Biochemist: The target is the putative mRNA interferase YoeB from Bacteroidota: MIFQIKLSDEAEKDILSFRKSGNKSALKKIDIFIDELRINPYSGTGKPERLKHKNGNIWSRRIDSKNRLVYSVEENIVTVEIISAKGHYGDK

The starting binder is an antibody Fv: VH: EVKLVESGGGLVQPGGSLKLSCAASGISISDKGMSWVRQTPEKRLEWVAYISASEIVKYYPDTVKGRFTISRDNAKNSLYLQMSSLRSEDTAMYYCARLSSSKSHYGVPDVWGAGTTVTVSS VL: DIQMTQSPSSLSASLGGKVTITCKASQDIRNYLAWYQHKPGKGPRLLIQYASKLQPDIPSRFTGSGSGRDYSFSISNLEPEDIAIYYCLQSGYGYTFGGGTQLEIK

Here is the predicted structure of the unmutated complex.
Amino acid sequence: MIFQIKLSDEAEKDILSFRKSGNKSALKKIDIFIDELRINPYSGTGKPERLKHKNGNIWSRRIDSKNRLVYSVEENIVTVEIISAKGHYGDK
Amino acid sequence: EVKLVESGGGLVQPGGSLKLSCAASGISISDKGMSWVRQTPEKRLEWVAYISASEIVKYYPDTVKGRFTISRDNAKNSLYLQMSSLRSEDTAMYYCARLSSSKSHYGVPDVWGAGTTVTVSS
Amino acid sequence: DIQMTQSPSSLSASLGGKVTITCKASQDIRNYLAWYQHKPGKGPRLLIQYASKLQPDIPSRFTGSGSGRDYSFSISNLEPEDIAIYYCLQSGYGYTFGGGTQLEIK
Repeated sequence: MIFQIKLSDEAEKDILSFRKSGNKSALKKIDIFIDELRINPYSGTGKPERLKHKNGNIWSRRIDSKNRLVYSVEENIVTVEIISAKGHYGDK
Repeated sequence: EVKLVESGGGLVQPGGSLKLSCAASGISISDKGMSWVRQTPEKRLEWVAYISASEIVKYYPDTVKGRFTISRDNAKNSLYLQMSSLRSEDTAMYYCARLSSSKSHYGVPDVWGAGTTVTVSS
Repeated sequence: DIQMTQSPSSLSASLGGKVTITCKASQDIRNYLAWYQHKPGKGPRLLIQYASKLQPDIPSRFTGSGSGRDYSFSISNLEPEDIAIYYCLQSGYGYTFGGGTQLEIK
């Protein structure tokens, strides 16, 4: 099953900020995550973790010590929406 | 004046390659999704490629996947389509399109160029 | 892949009249449907998005309706400048255009 990947406006801005600041490591991680999310949003690199305190089927992956990729999985429409890529969204 | 101007079309033999360019003026494309759309000789419109504002997401229909590559240069306010392994069915008028903003999903084309013609013929 | 069936492929109508064009999707597209007008030598023009939301600067004589799989587009008070090809576009699951409708004024 191949998931469609969509980006929120916040996620687009976060990723553009990584390009502007020259954060190639974060961009490379996100690129790998996008490829993995298309195939299986629940497993892969970056320690996928469900954010149980959030409403909906929301997950995170670790980009680096400061940043997480936060996304929702909508199985009924076979879509992953990337919500944000900057900051530490989950508060564990 | 808001404008998208396509260039790089022409006559090419089957199996050949061609690179289309789209220059934007009077608007910025750096925060918008962009697409290429083509109109066939039969007057059908076909979506050809999508690229997100951040470039991290690209999509192609199966008809062109593996043969076409969409790219952008936000600093030059420009969009590109690299076409290879061209076939006669790729003959069309190719349009550059800026997508509208959407809070949650893909937008729809809301600004279009006038197009550039690609003819694939032996 | 989503198929879009647009009907009719062509139609002819009188000035001041009304026409209706339909698009049927192969599955529910959740109102992610747009309507375009296309004239030779120009890029298409967005008229309506999200099934019924009229774009700024588009006259109210253009209307859209529908939901699920079934969508309609109408032009009332037809004018000579309405001669064009009209297309629907679904954007709920990738992008699929309808086959187009050539409108002529008799």

Where do they meet?

Structural biologist: Every contact and outcome here reflects a computed structure, not an experiment. Numbering is sequential along each chain; antibody residues are marked heavy or light, and the rest belong to the target.

In CDR-H2, heavy A53 and S54 meet the target helix carrying E12, I15, L16 and R19, while heavy I56 and V57 lie against L7. Heavy Y59 and Y106 hydrogen-bond to the backbone of I5, in a target strand. Light R30 and Y93 rest on I77.

Biochemist: What happens with heavy S54T and heavy H105Y?

Structural biologist: Computed binding goes down sharply against the starting design, our initial reference. Heavy S54 hydrogen-bonds to E12 and, through its backbone, R19; heavy H105, in CDR-H3, only grazes K6. Threonine keeps the hydroxyl but adds a methyl, and tyrosine enlarges the ring. The mutant has no reliable placement, so the cause is unclear.

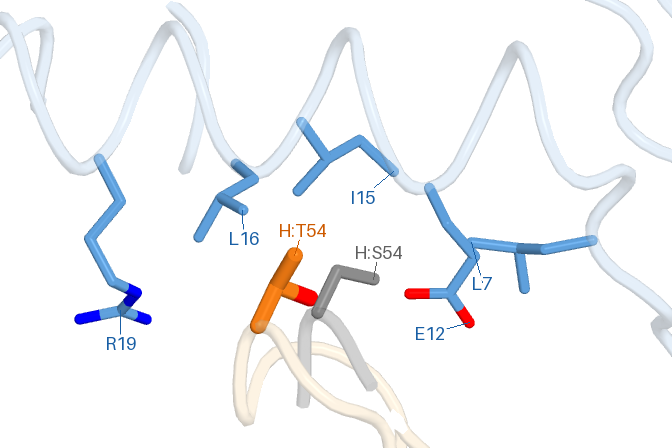
Heavy S54T near target E12, I15, L16 and R19, with the old side chain gray, the new one orange and target residues blue. Each close-up shows one of several predicted models, with close polar atoms joined by dashes; the discussion ignores those that don't recur across predictions.

Biochemist: And heavy S52F with heavy S104R?

Structural biologist: The predicted effect is strongly negative. Heavy S52 in CDR-H2 brushes L7 and E12, and heavy S104 in CDR-H3 brushes K6. Phenylalanine might crowd the former site, or arginine repel the lysine, but without a dependable pose these are guesses.

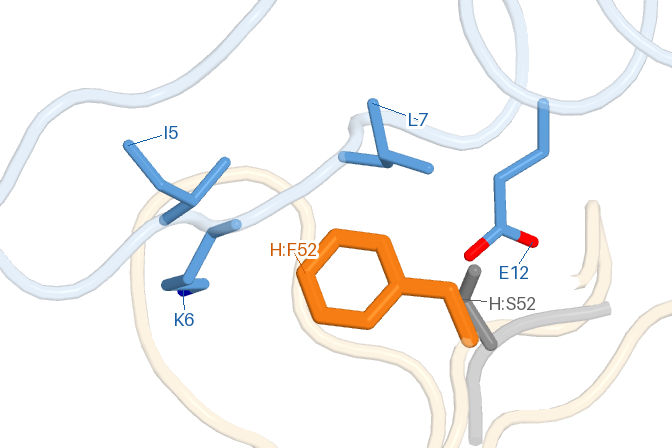
Heavy S52F beside target I5, K6, L7 and E12.

Biochemist: What about heavy A53P, light G92K and light G94P?

Structural biologist: That mutant comes out far behind in the prediction, with no settled pose. In the reference, the heavy A53 backbone hydrogen-bonds to E12. In CDR-L3, light G94 skims Q4 and light G92 has no lasting contact. Proline lacks an amide hydrogen, and replacing glycines restricts a loop, so the backbone may be the trouble.

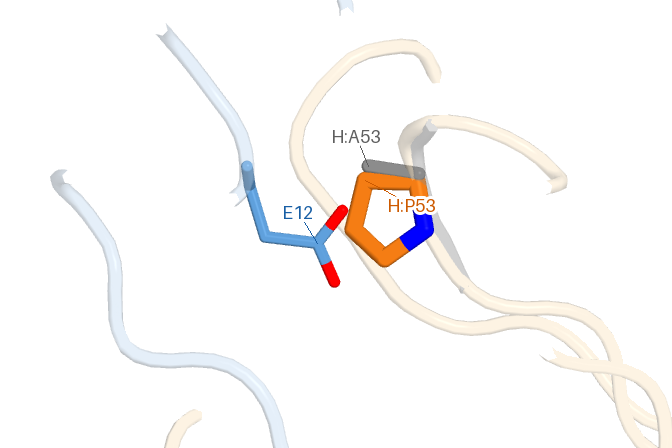
Heavy A53P next to target E12.

Biochemist: How do heavy K103R and heavy H105Y fare?

Structural biologist: They are predicted to impair binding severely. Both positions lie at the margin of the interface, heavy K103 near S8 and E81, heavy H105 near K6. The mutations preserve a positive charge and an aromatic ring, yet the placement becomes uncertain. Such faint contacts don't explain it.

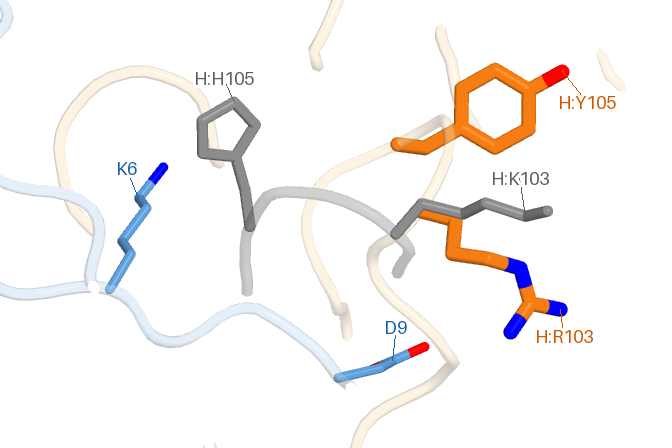
Heavy K103R and H105Y overlaid on the reference pose, with target K6 and D9.

Biochemist: Take heavy A53L, heavy Y106K and light R30S.

Structural biologist: Computed binding goes down steeply, and no convincing pose emerges. Lysine replaces the tyrosine that bonds to I5 and leans on K6, serine shortens the CDR-L1 side chain that reaches I77, and leucine adds bulk beside E12. Any of these could contribute.

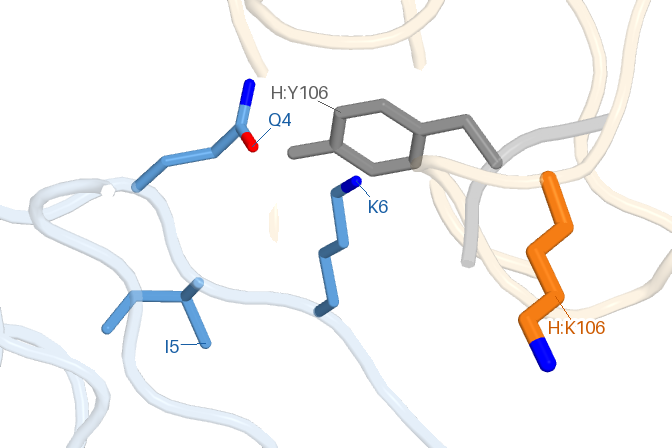
Heavy Y106K superimposed on the reference pose, beside target Q4, I5 and K6.

Biochemist: What does heavy S54T do alongside heavy S104D?

Structural biologist: The pair comes out far behind in the prediction. Aspartate near K6 looks chemically reasonable, and threonine could still offer E12 a hydroxyl, but the mutant cannot be placed reliably. The old contacts give no clear explanation, and neither mutation is isolated.

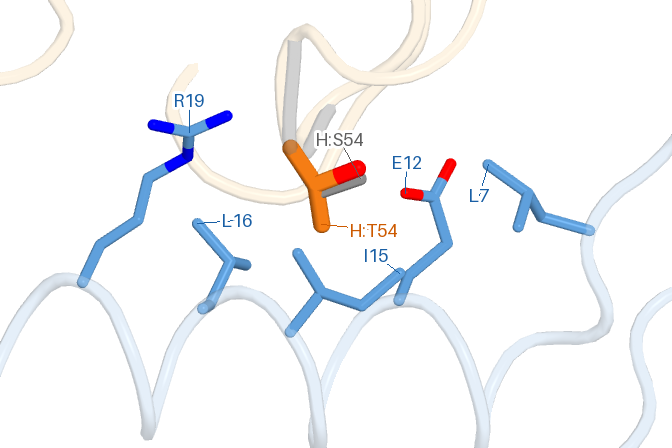
Heavy S54T laid onto the reference pose, among target E12, I15, L16 and R19.

Biochemist: And heavy S52Y with heavy S102R?

Structural biologist: The predicted effect is heavily negative, so the starting design remains the reference. Heavy S102 has no stable partner there, and the mutant's pose is unresolved. An aromatic ring at heavy 52 may be too large for the space by L7 and E12, though both ring substitutions come with a new CDR-H3 arginine.

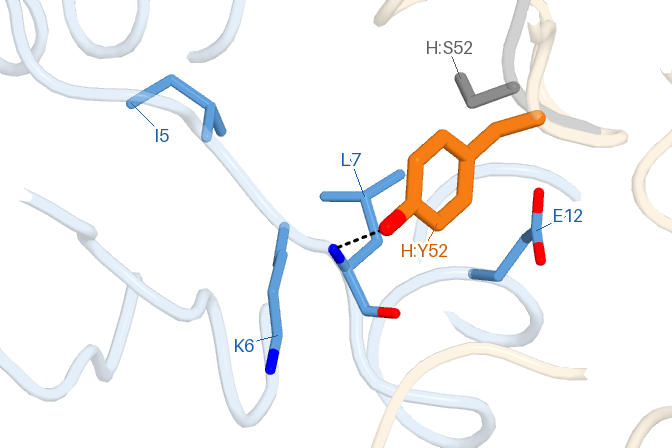
Heavy S52Y with target I5, K6, L7 and E12.

Biochemist: What about heavy H105Y with light Y93R?

Structural biologist: Computed binding goes up, and this becomes the reference. Where light Y93 rests on I77, the arginine hydrogen-bonds to the backbones of I2 and V78 and lies against Q4 and V78. Its long side chain ends in donors well suited to backbone carbonyls. Heavy Y105 only grazes K6, as histidine does, so the contacts point toward the arginine, although the result belongs to the pair.

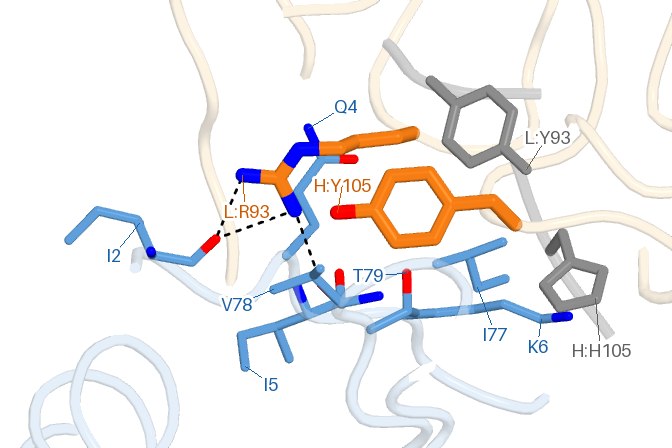
Light Y93R and heavy H105Y with target I2, Q4, K6, I77 and V78.

Biochemist: How about heavy S54R and heavy Y59E?

Structural biologist: Together they are predicted to impair binding greatly. Heavy S54 fits closely against the helix, where arginine may lack room. Glutamate replaces a ring that contacts Q4 and R38 and a hydroxyl that bonds to I5. With no trustworthy pose, the effects cannot be separated.

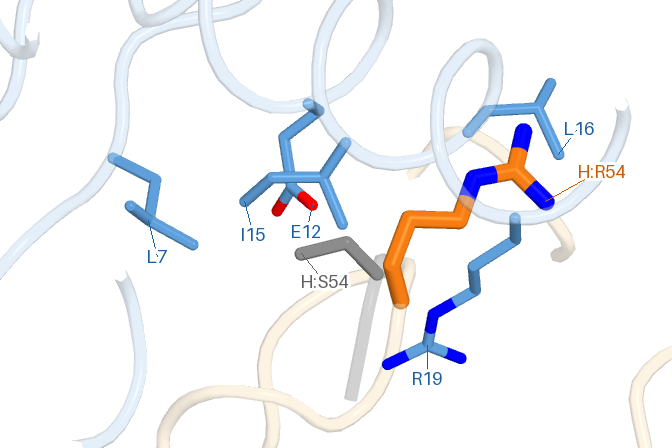
Heavy S54R facing target E12, I15, L16 and R19.

Biochemist: Consider heavy S101Y with light G94Q.

Structural biologist: Computed binding goes far down, leaving the pose undefined. In the reference, heavy S101 just reaches D9, and the light G94 backbone now hydrogen-bonds to Q4. Both replacements are much larger and might disturb how their loops sit.

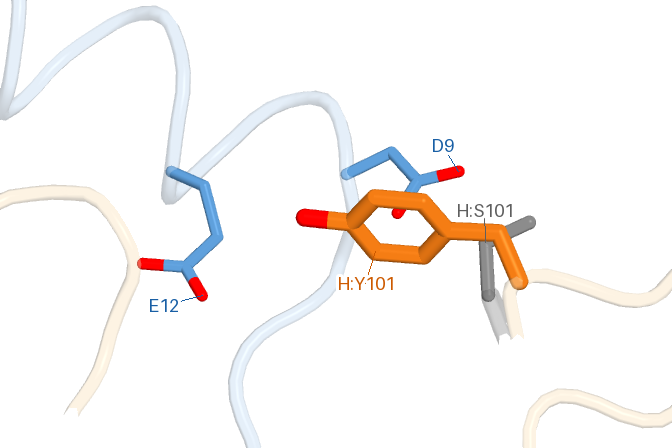
Heavy S101Y overlaid on the reference pose, near target D9 and E12.

Biochemist: What happens with heavy Y59E and heavy L99R?

Structural biologist: This mutant comes out ahead in the prediction and takes over as the reference. Heavy E59 keeps the Q4 and I5 contacts and forms a salt bridge with R38. In CDR-H3, heavy R99 hydrogen-bonds to the L7 backbone, where leucine has no regular contact and no side-chain donor. Among other shifts, the heavy S102 backbone gains a bond to D9, while heavy Y106 loses its packing against K6.

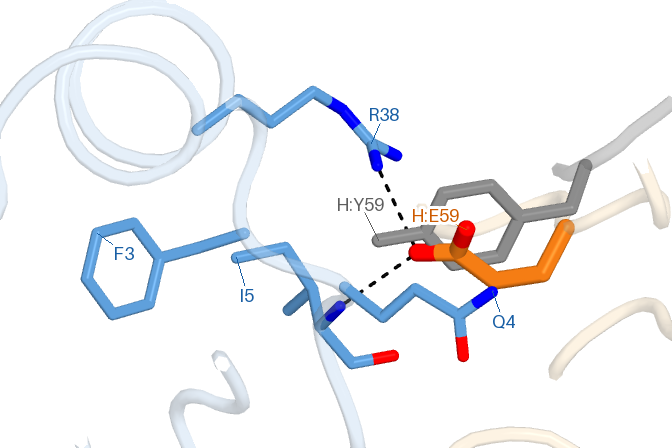
Heavy Y59E beside target F3, Q4, I5 and R38.

Biochemist: And heavy D31S with the reversion heavy E59Y?

Structural biologist: Computed binding is about level, so the reference stays. Heavy 31, in CDR-H1, trades a glancing contact with L16 for one with D9, and heavy K32 gains a salt bridge to D9. Heavy Y59 holds Q4 and I5, with a hydrogen bond to R38 replacing the salt bridge. Glutamate therefore seems dispensable, hinting that heavy L99R matters in the preceding gain, unless heavy D31S is compensating.

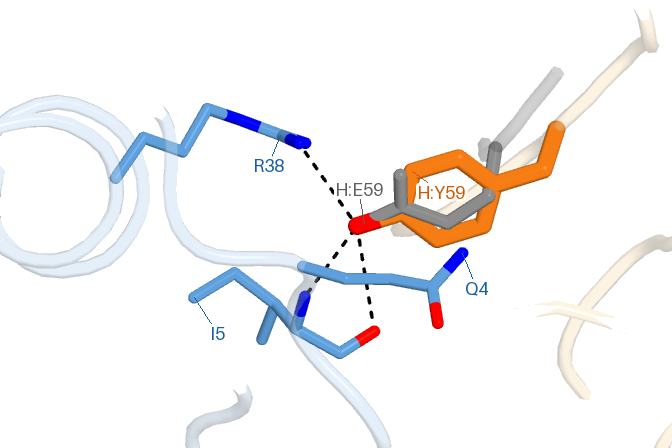
Heavy E59Y with target Q4, I5 and R38.

Biochemist: What about heavy S54T, heavy E59Y and light G94N?

Structural biologist: The predicted effect is positive, and all three enter the reference. Heavy T54 retains serine's hydrogen bonds and extends its packing from I15 and L16 to E12 and R19, plausibly through the extra methyl. Light N94 keeps the backbone bond to Q4 and also engages it with its side-chain amide. Heavy Y59 again hydrogen-bonds to R38, and CDR-L1 gains packing against E74 and N76, while heavy I56 loses I30 and I34.

Since heavy S54T also occurs in mutants that fall far behind, its value may depend on the surrounding sequence.

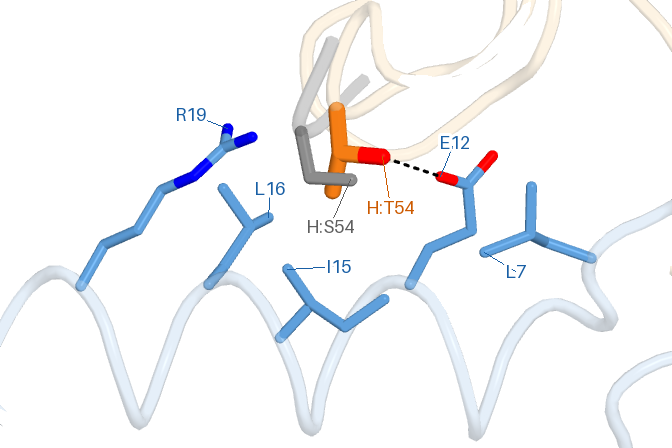
Heavy S54T alongside target E12, I15, L16 and R19.

Biochemist: How do heavy A53K, heavy R99W and light R93F fare?

Structural biologist: They are predicted to impair binding drastically, with no credible pose. Heavy R99 now forms a salt bridge with D9, which tryptophan cannot do. Phenylalanine cannot reproduce the side-chain bonds from light R93 to I2 and V78. Lysine might complement E12 in charge but be too long for the space heavy A53 occupies. Each is a possible cause.

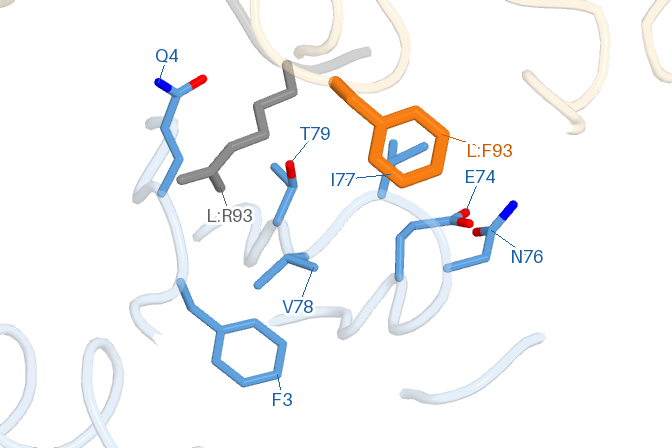
Light R93F superimposed on the reference pose, near target Q4, I77, V78 and T79.

Biochemist: And heavy I56M with light D28N?

Structural biologist: The predicted effect is roughly neutral, and neither is kept. Heavy I56 touches I15, whereas flexible methionine also reaches target I30, D31 and I34. Light 28 bonds to N76 through its backbone with either side chain. The broader packing brings no evident benefit in this pair.

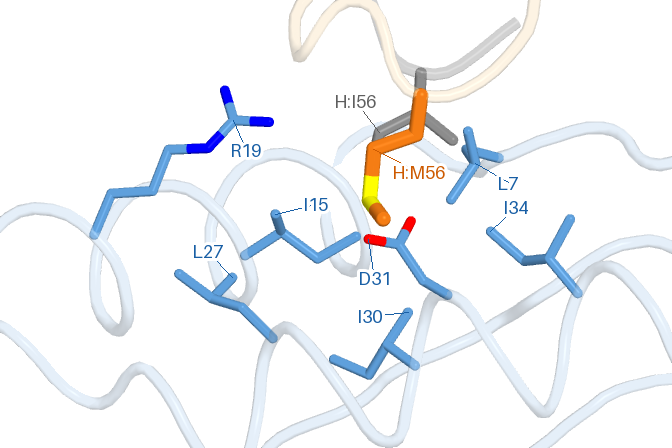
Heavy I56M among target I15, I30, D31 and I34.

Biochemist: What do light Y32W and light N94G do?

Structural biologist: Computed binding goes down, and the reference holds. Light Y32, in CDR-L1, hydrogen-bonds to E74 and nestles against E74 and I77; tryptophan lacks the hydroxyl and merely brushes K6 and I77. Light G94 keeps the backbone bond to Q4 but has no amide side chain to offer it. Either loss could matter.

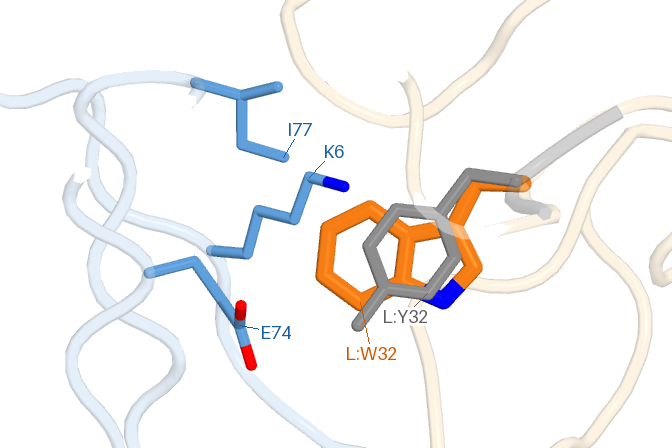
Light Y32W near target K6, E74 and I77.

Biochemist: Which design is best overall?

Structural biologist: The one carrying heavy S54T, L99R and H105Y with light Y93R and G94N. It comes out far ahead of the start in the prediction, with a confidently modelled interface.

Its sequence is: VH: EVKLVESGGGLVQPGGSLKLSCAASGISISDKGMSWVRQTPEKRLEWVAYISATEIVKYYPDTVKGRFTISRDNAKNSLYLQMSSLRSEDTAMYYCARRSSSKSYYGVPDVWGAGTTVTVSS VL: DIQMTQSPSSLSASLGGKVTITCKASQDIRNYLAWYQHKPGKGPRLLIQYASKLQPDIPSRFTGSGSGRDYSFSISNLEPEDIAIYYCLQSGRNYTFGGGTQLEIK

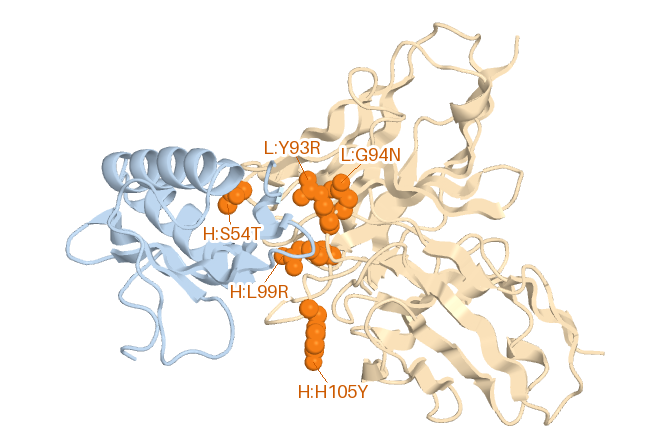
The whole final complex, with the target pale blue, the binder pale orange and side chains that differ from the start as orange spheres.

Biochemist: So what does this target want from a binder?

Structural biologist: The predictions favor hydrogen-bond partners for its exposed backbone and polar side chains: arginine at light 93 for I2 and V78, asparagine at light 94 for Q4, and tyrosine or glutamate at heavy 59 for I5 and R38. Its acidic residues pair with cations or donors, D9 with heavy K32 and R99, and E74 with light R30 and Y32. Against the helix, small residues are favored, alanine at heavy 53 and threonine or serine at heavy 54. Isoleucine or methionine at heavy 56 covers I15, and the ring of heavy Y106 lies over K6, T79 and E81.

The predictions disfavor mutants with bulky residues at heavy 52 to 54, proline at heavy 53, proline or glutamine at light 94, tryptophan at light 32, or aromatics replacing heavy R99 and light R93. Because every mutant combines mutations, these preferences for individual positions remain inferences.